Designing a minibinder against the LprI N-terminal domain-containing protein of Achromobacter

How does a small helical protein cover a surface that is acidic in one stretch, hydrophobic in another and dotted with basic side chains? Charged groups need partners if they are to give up their water, while nonpolar groups need neighbours of matching shape. This is the problem posed by a mostly helical site on our target, the lysozyme inhibitor LprI N-terminal domain-containing protein from Achromobacter.

Target sequence: MAAKHRRPLAIFLIMTACAAGLAHADEDCVASIDGQSAAIKRAQDVQRTREAANDLQLTRELCQGRLDLLDARFALSDDFEACRRKGTAFPEKVVRELTRASEELADSKAAWVRTCGRYMKD

Starting binder sequence: SRREQRRLVREADRLYEAQAARTPPSRDPERDLRRAVRYAELFVDLFREGGGDPATLREALERFVRRLARRYPRAFRAHGVSPADLAAFVLA

Predicted structure:
Amino acid sequence: MAAKHRRPLAIFLIMTACAAGLAHADEDCVASIDGQSAAIKRAQDVQRTREAANDLQLTRELCQGRLDLLDARFALSDDFEACRRKGTAFPEKVVRELTRASEELADSKAAWVRTCGRYMKD
Amino acid sequence: SRREQRRLVREADRLYEAQAARTPPSRDPERDLRRAVRYAELFVDLFREGGGDPATLREALERFVRRLARRYPRAFRAHGVSPADLAAFVLA
């Protein structure tokens, strides 16, 4: 009974923290987006190396790696948009790069479905 | 064959559930809800590419989203979103 009424209080605390910590909220968003971007770049390099080591022939494991990257790229795009809606300012270069990356996601998903969707887990 | 396409669609569903298991719930229910939407969208794409029967898509998607709701219970609860609501949203 008491636990199900905590949502209004939790929402109030979140809003209070946002108002009192706008600098912290901006810093948290910027750090999160930068961290996710860096992690994705590292994972992309690892995935490219793995695929090259297999003569660019896809396997279930390589397709899983591509899906993990696709998931992370969508999460970055969604988090970036959410941060901007909340008022976080990003350098114009970062906005251009992430907008371009986001515009590629629908095509990347479609490509993954066509090339990897047939792989099945036994 | 059509039987093999149906099997591929079912294995794609299992691949998605395994992918969701690899991405645990976060502290942010809104972020988790956005992730659930992305998984539901990908399920639809795989269902269609695998030759799934369009007449069964809504029911199949609702079953899949019920599994997402078990994975991200706070996201669905915090936003008052049922699995049927999310499935309808994705298919709109």

All structures and rankings here are computed predictions, and none is a laboratory measurement.

The starting binder presents two helices. Its R22, R31, R34, R35 and R38 face an acidic strip made of target D68, D71, D78 and D79, while its L15 and L46 cover a hydrophobic patch of target L67, W112 and V113. Each mutant is built on, and compared with, the current lead, meaning the best design so far.

Mutant 1. R38->W ranks better than the starting design and becomes the current lead. In binder helix 2, the arginine lies against target F74 and forms a salt bridge with D78. Tryptophan gives up that bridge but contacts target L70, F74, L105 and K109 and hydrogen bonds to D71. The binder shifts, and its R31 picks up target D78. An indole probably suits this spot because it combines a broad nonpolar face with a hydrogen bond donor.

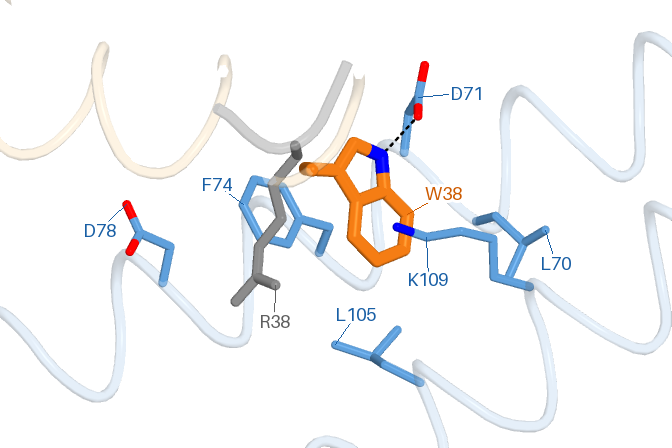
R38->W near target L70, D71, F74, D78, L105 and K109, with the old side chain gray, the new one orange and target residues blue. Dashes in these pictures mark polar contacts in a single prediction; the text goes by what most predictions agree on, which may be fewer bonds.

Mutant 2. Y39->F ranks far worse and is not kept. The helix 2 tyrosine only grazes target D71, and phenylalanine has no stable contact. Elsewhere, binder Q19 loses its hydrogen bonds to target Q64 and D71, and binder W38 leaves target L105. The cost may be indirect, since the tyrosine's own contact hardly explains it.

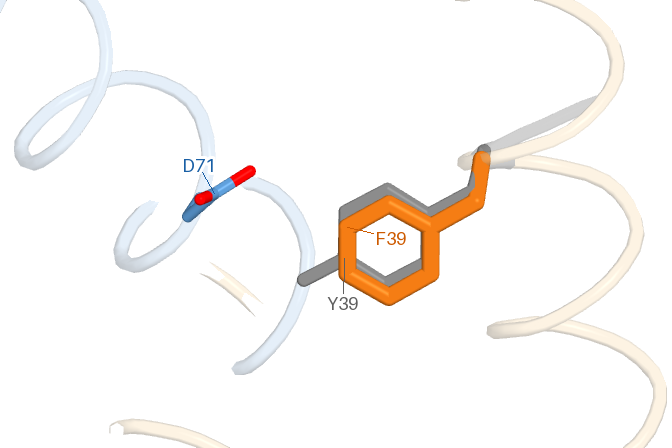
Y39->F shown with target D71.

Mutant 3. Together, R14->H, L15->W, R31->N and Y39->H rank worse, so the current lead stands. In helix 1, W15 keeps leucine's contacts with target L67 and W112 and adds R60, C63, Q64 and Y119. However, H14 loses a salt bridge to target D122, and N31 trades bridges to target D78 and D79 for a hydrogen bond to D79. H39, like tyrosine, skims target D71. Lost charge pairs may outweigh the added packing, but no single mutation can be blamed.

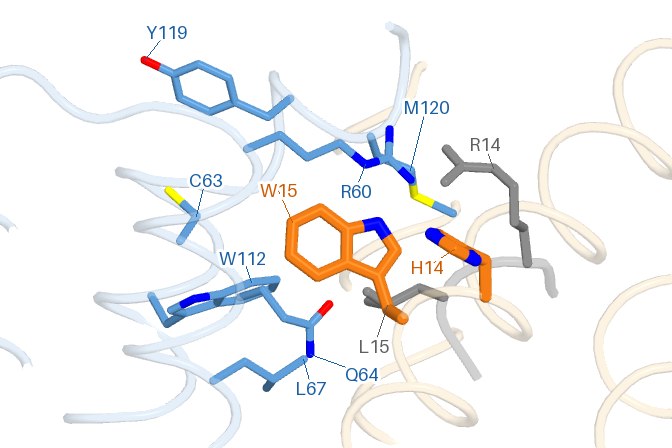
L15->W and R14->H among target R60, C63, Q64, L67, W112, Y119 and M120.

Mutant 4. The combination E11->L, T23->R, Y39->F and E49->D ranks far better, and all four mutations are carried forward. Position 11 in helix 1 moves its contact from target K121 to M120, a natural partner for leucine. In the loop between the helices, where threonine has no lasting contact, R23 lies along target D71 and A75 and forms a salt bridge with D71. The shorter D49 in helix 2 keeps target V113 but leaves R114, and F39 has no steady partner. Credit cannot be divided from this mutant alone. Notice that Y39->F, harmful by itself earlier, is either offset or tolerated in this company.

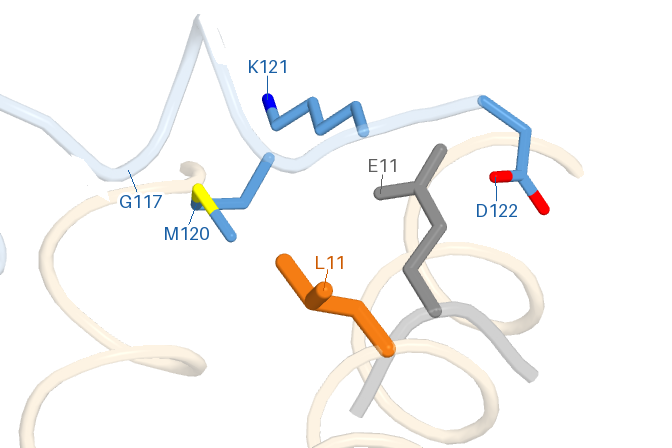
E11->L beside target G117, M120, K121 and D122.

Mutant 5. With D49->L the design ranks far worse, and aspartate stays. Leucine keeps the contact with target V113 and adds G117, but farther along the helix binder R31 loses its salt bridge to target D78. An acid may suit this end of helix 2 because target R114 and K121 are nearby.

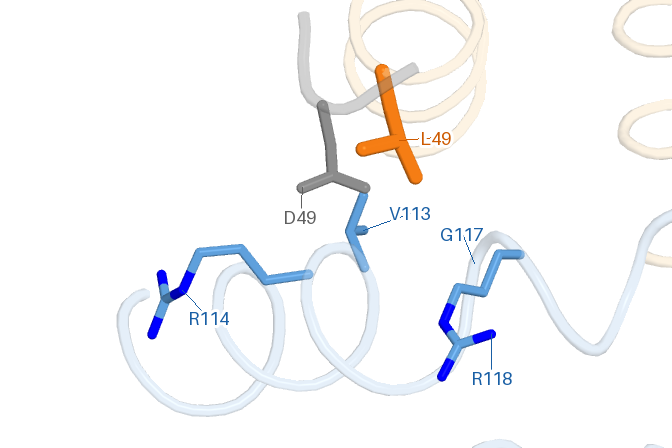
D49->L near target V113, R114, G117 and R118.

Mutant 6. R31->H ranks worse and is dropped. This helix 2 arginine touches target A82 and pairs with both D78 and D79, despite the like charge of target R85 nearby. Histidine merely rests against D78. Being shorter and mostly neutral, it probably cannot serve the two carboxylates.

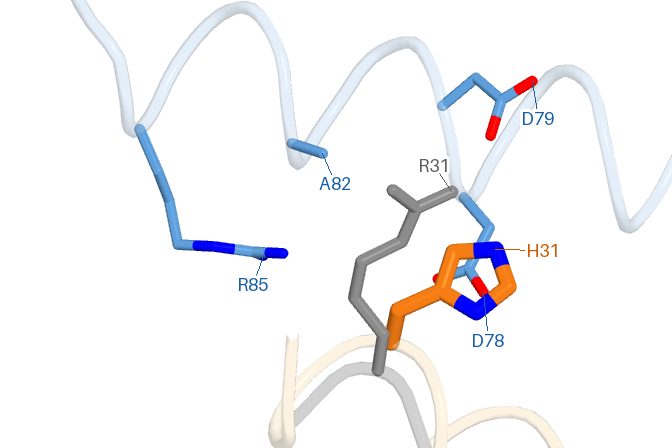
R31->H facing target D78, D79, A82 and R85.

Mutant 7. R22->V, D45->G, L46->V and D49->N, made together, rank far worse, and none is kept. In the current lead, R22 of helix 1 pairs with target D68, and the other three, in helix 2, lie against target V113. The mutant cannot be placed reliably on the target, so its contacts are unknown. Lost charges and a helix loosened by glycine are possible causes.

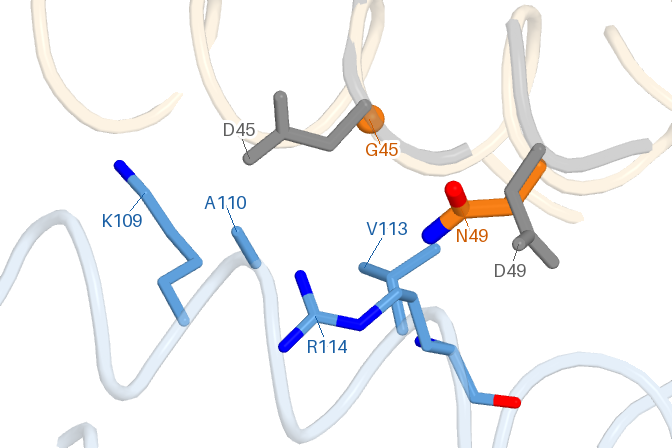
D45->G and D49->N near target K109, A110, V113 and R114, with the mutant overlaid on the earlier design's pose.

Mutant 8. R23->S ranks far worse, leaving the current lead in place. Serine hydrogen bonds to target D71, but the loop loses arginine's salt bridge and its packing against D71 and A75. A small neutral donor seems a poor substitute for a long, charged one here.

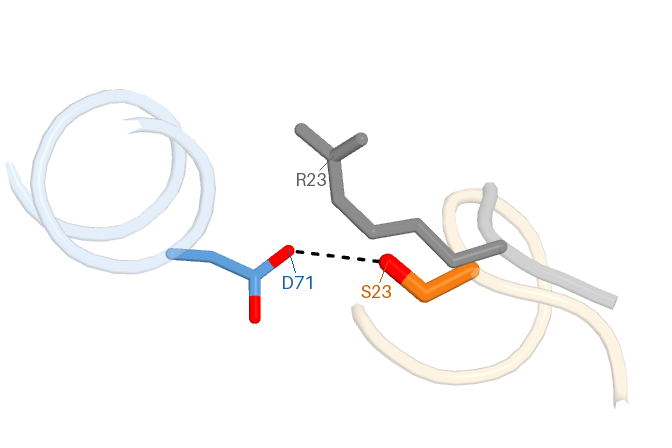
R23->S with target D71, the old binder overlaid on the new pose.

Mutant 9. After L46->A the design ranks far worse, so leucine is retained. Leucine sits against target V113, which alanine scarcely reaches. The binder shifts, separating its L15 from target L67 and its D28 from target R85. Nonpolar bulk at position 46 may help set how the whole binder sits.

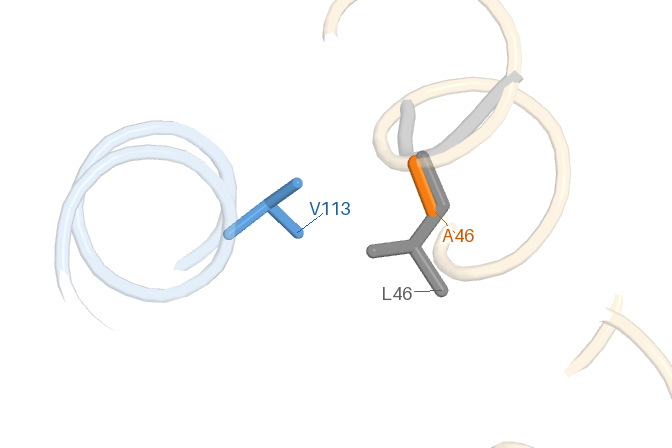
L46->A beside target V113, with the old binder superimposed on the new pose.

Mutant 10. E41->W ranks far worse and is discarded. The helix 2 glutamate forms a salt bridge with target K109, whereas tryptophan only brushes it. In the shifted pose, binder D45 takes over the lysine, but binder W38 loses a backbone hydrogen bond with it and binder R31 loses its bridge to target D78. The replacement pair apparently does not make up for the disruption.

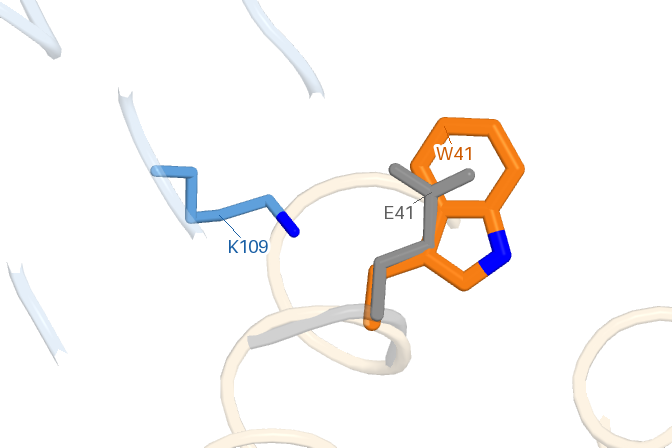
E41->W next to target K109.

Mutant 11. D45->Y ranks far worse, and the current lead is unchanged. Aspartate contacts target V113, while tyrosine spreads across K109, A110 and V113. Binder R31 loses touch with target A82, but the contacts do not explain so large a drop. Removing a negative charge near target K109 may contribute.

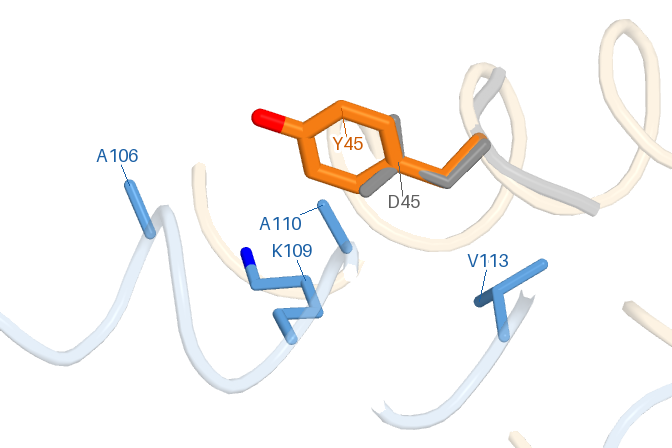
D45->Y alongside target A106, K109, A110 and V113.

Mutant 12. The set L11->H, E30->H, R35->L and D49->Y ranks far worse and is not adopted. Beforehand, binder L11 and D49 touch target M120 and V113, while E30 and R35 in binder helix 2 form salt bridges with target R85 and D71, respectively. No dependable pose emerges for the mutant. Removing both charge pairs is a plausible cause, although the mutations cannot be judged separately.

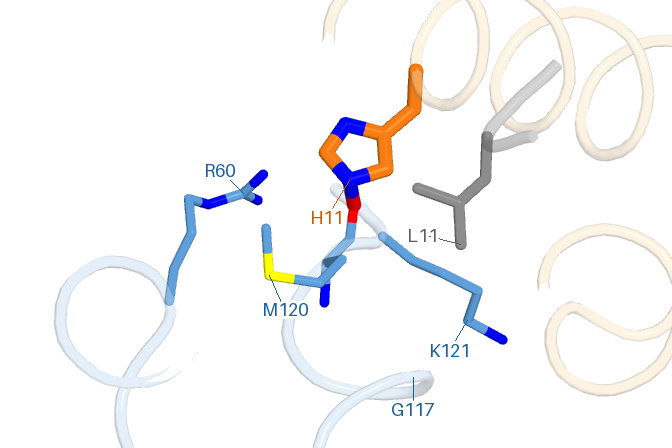
L11->H shown with target R60, G117, M120 and K121.

Mutant 13. R23->K ranks far worse, so arginine remains. Lysine keeps the positive charge, yet the contacts with target D71 and A75 vanish and nothing stable replaces them. The binder moves, and its bridges from D28 to target R85 and from R31 to target D78 break. Taken with the serine result, this suggests that the loop needs the reach and flat, multiply donating guanidinium group of arginine.

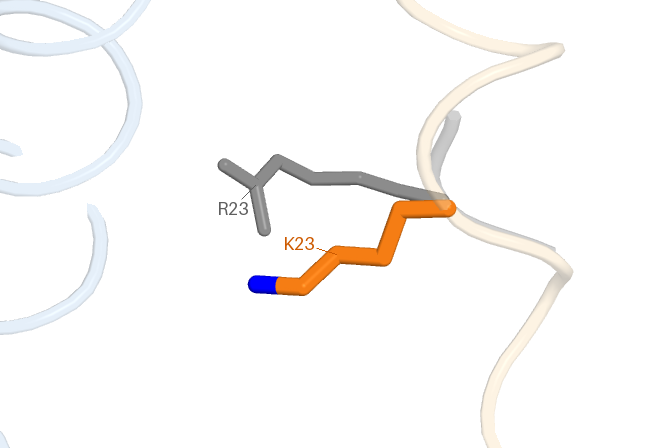
R23->K with the old binder overlaid on the new pose, and no target residue near enough to draw.

Mutant 14. L46->W ranks about the same, and the current lead keeps its leucine. Tryptophan extends from target V113 to W112, G117 and M120 and hydrogen bonds to the G117 backbone. As the pose adjusts, binder L15 leaves target W112 and binder R14 loses its hydrogen bond to the target M120 backbone. Gains and losses may cancel. The position appears to tolerate extra bulk much better than trimming.

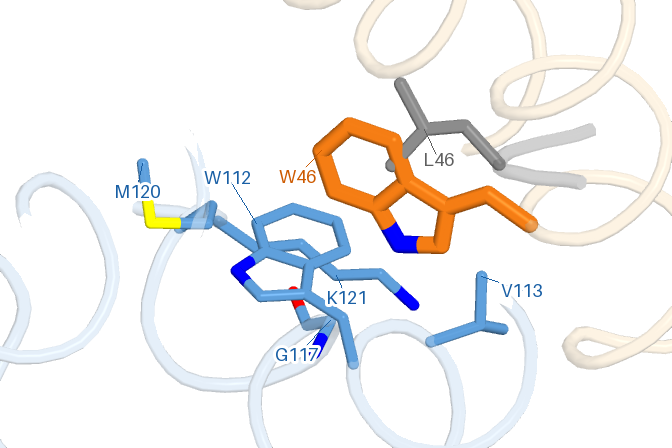
L46->W among target W112, V113, G117, M120 and K121, with the old binder placed on the new pose.

Mutant 15. With R31->V the design ranks far worse, and the mutation is dropped. Valine still touches target D78 but loses A82 and the salt bridges to D78 and D79. As with histidine, contact without charge pairing seems inadequate, and a wholly nonpolar side chain may be especially unwelcome beside two acids.

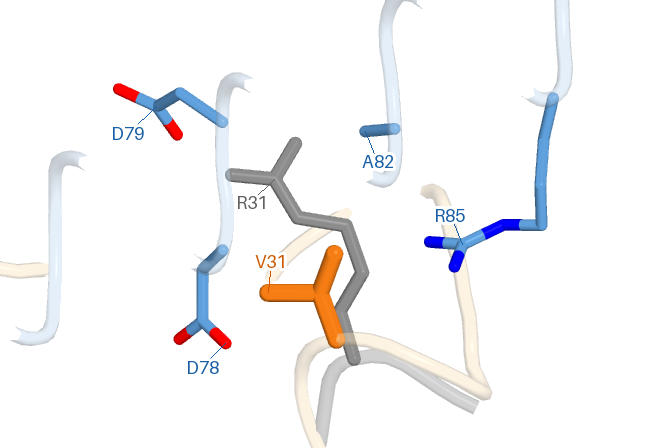
R31->V opposite target D78, D79, A82 and R85.

Mutant 16. D45->W ranks far worse and is not carried forward. Tryptophan keeps the contact with target V113 and adds A110, so the contacts alone give no explanation. Both aromatic replacements fare badly, which suggests that a small acid suits this position better than a large ring.

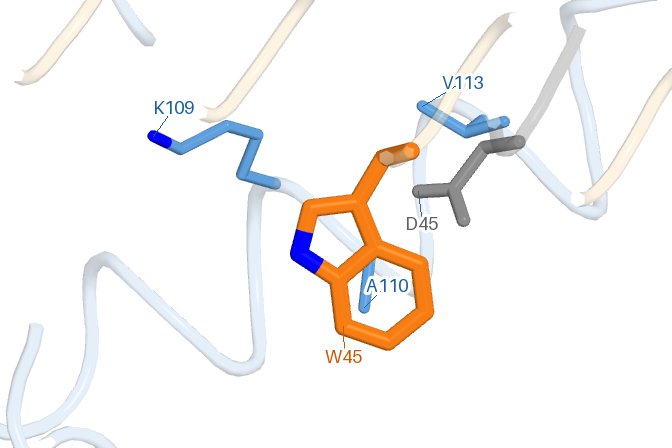
D45->W near target K109, A110 and V113.

Mutant 17. Q19->L ranks better and joins the current lead. The helix 1 glutamine, whose hydrogen bonds to target Q64 and D71 disappear in mutant 4, makes only glancing contact with target L67 and D71. Leucine settles against both. The binder shifts so that its R14 hydrogen bonds to the target D122 backbone and its A18 makes a backbone hydrogen bond with target Q64, while its L15 leaves target L67 and W112. Replacing an underused amide with a nonpolar partner for L67 probably helps, as may the new pose.

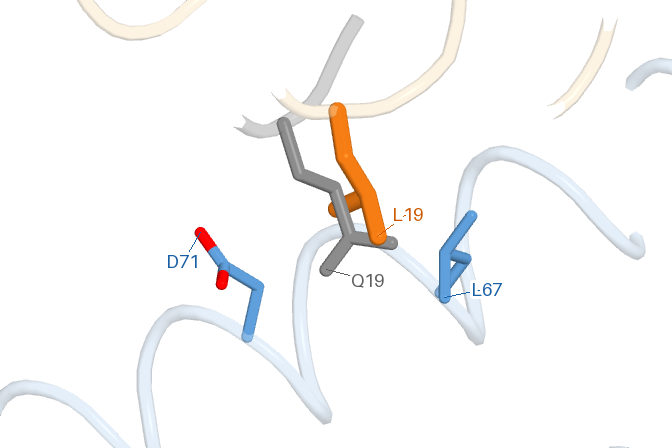
Q19->L beside target L67 and D71.

Mutant 18. W38->Y ranks far worse, and tryptophan stays. Tyrosine retains target F74 but loses L70, K109 and the hydrogen bond to D71, and binder L42 comes away from target W112. An aromatic ring with a donor is apparently insufficient without the indole's size and geometry.

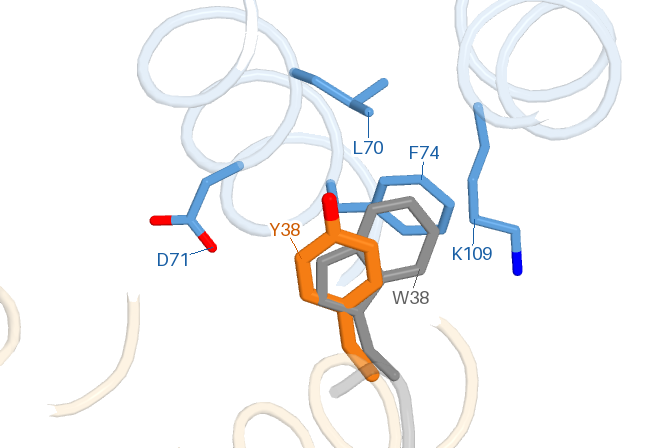
W38->Y among target L70, D71, F74 and K109.

Mutant 19. W38->I ranks worse and is set aside. Of tryptophan's partners, isoleucine also keeps only target F74, and binder L42 again loses target W112. Binder R34 switches its salt bridge from target D78 to D79. This supports the inference that the indole's span matters, though the contacts do not show why isoleucine costs less than tyrosine.

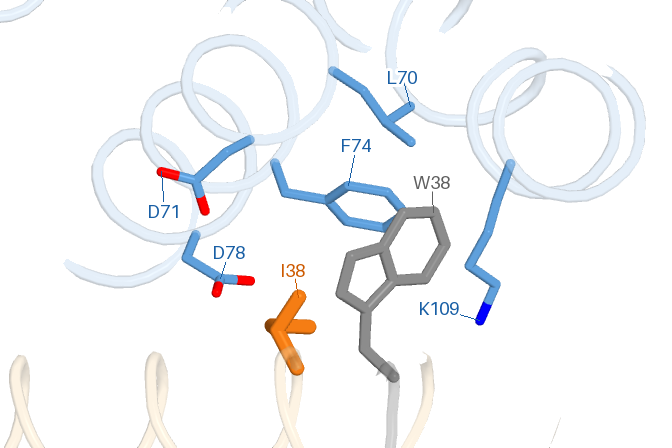
W38->I among target L70, D71, F74, D78 and K109.

The best design overall is mutant 17, which carries E11->L, Q19->L, T23->R, R38->W, Y39->F and E49->D. It ranks far better than the start, and its interface is predicted with confidence.

Final binder sequence: SRREQRRLVRLADRLYEALAARRPPSRDPERDLRRAVWFAELFVDLFRDGGGDPATLREALERFVRRLARRYPRAFRAHGVSPADLAAFVLA

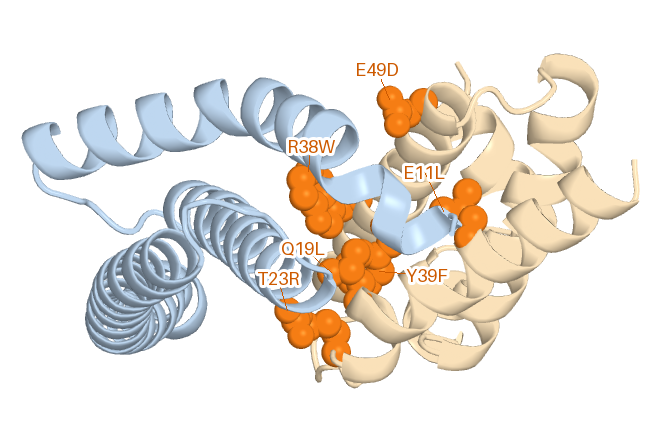
The final complex, with the target pale blue, the binder pale orange and side chains that differ from the start as orange spheres.

What does this target want from a binder? Along its acidic strip, the predictions favor arginines. In the final model, binder R22 pairs with target D68, R23 and R35 with target D71, R34 with target D78, and R31 with target D79. Single mutations support this directly at positions 23 and 31. The predictions also favor tryptophan at binder position 38, spanning target L70, F74 and K109 while hydrogen bonding to D71.

Over the hydrophobic patch, they favor leucine at binder position 19 against target L67, and leucine or tryptophan at 46 against target V113. Binder L11 against target M120 fits the pattern, though it is never tested alone. Near target K109 and K121, the acids at binder positions 41, 45 and 49 are preferred over the hydrophobic replacements tried. The predictions argue against replacing R23 (even with lysine) or R31, shrinking positions 38 or 46, and trading those acids for bulky side chains, even when these touch more of the target.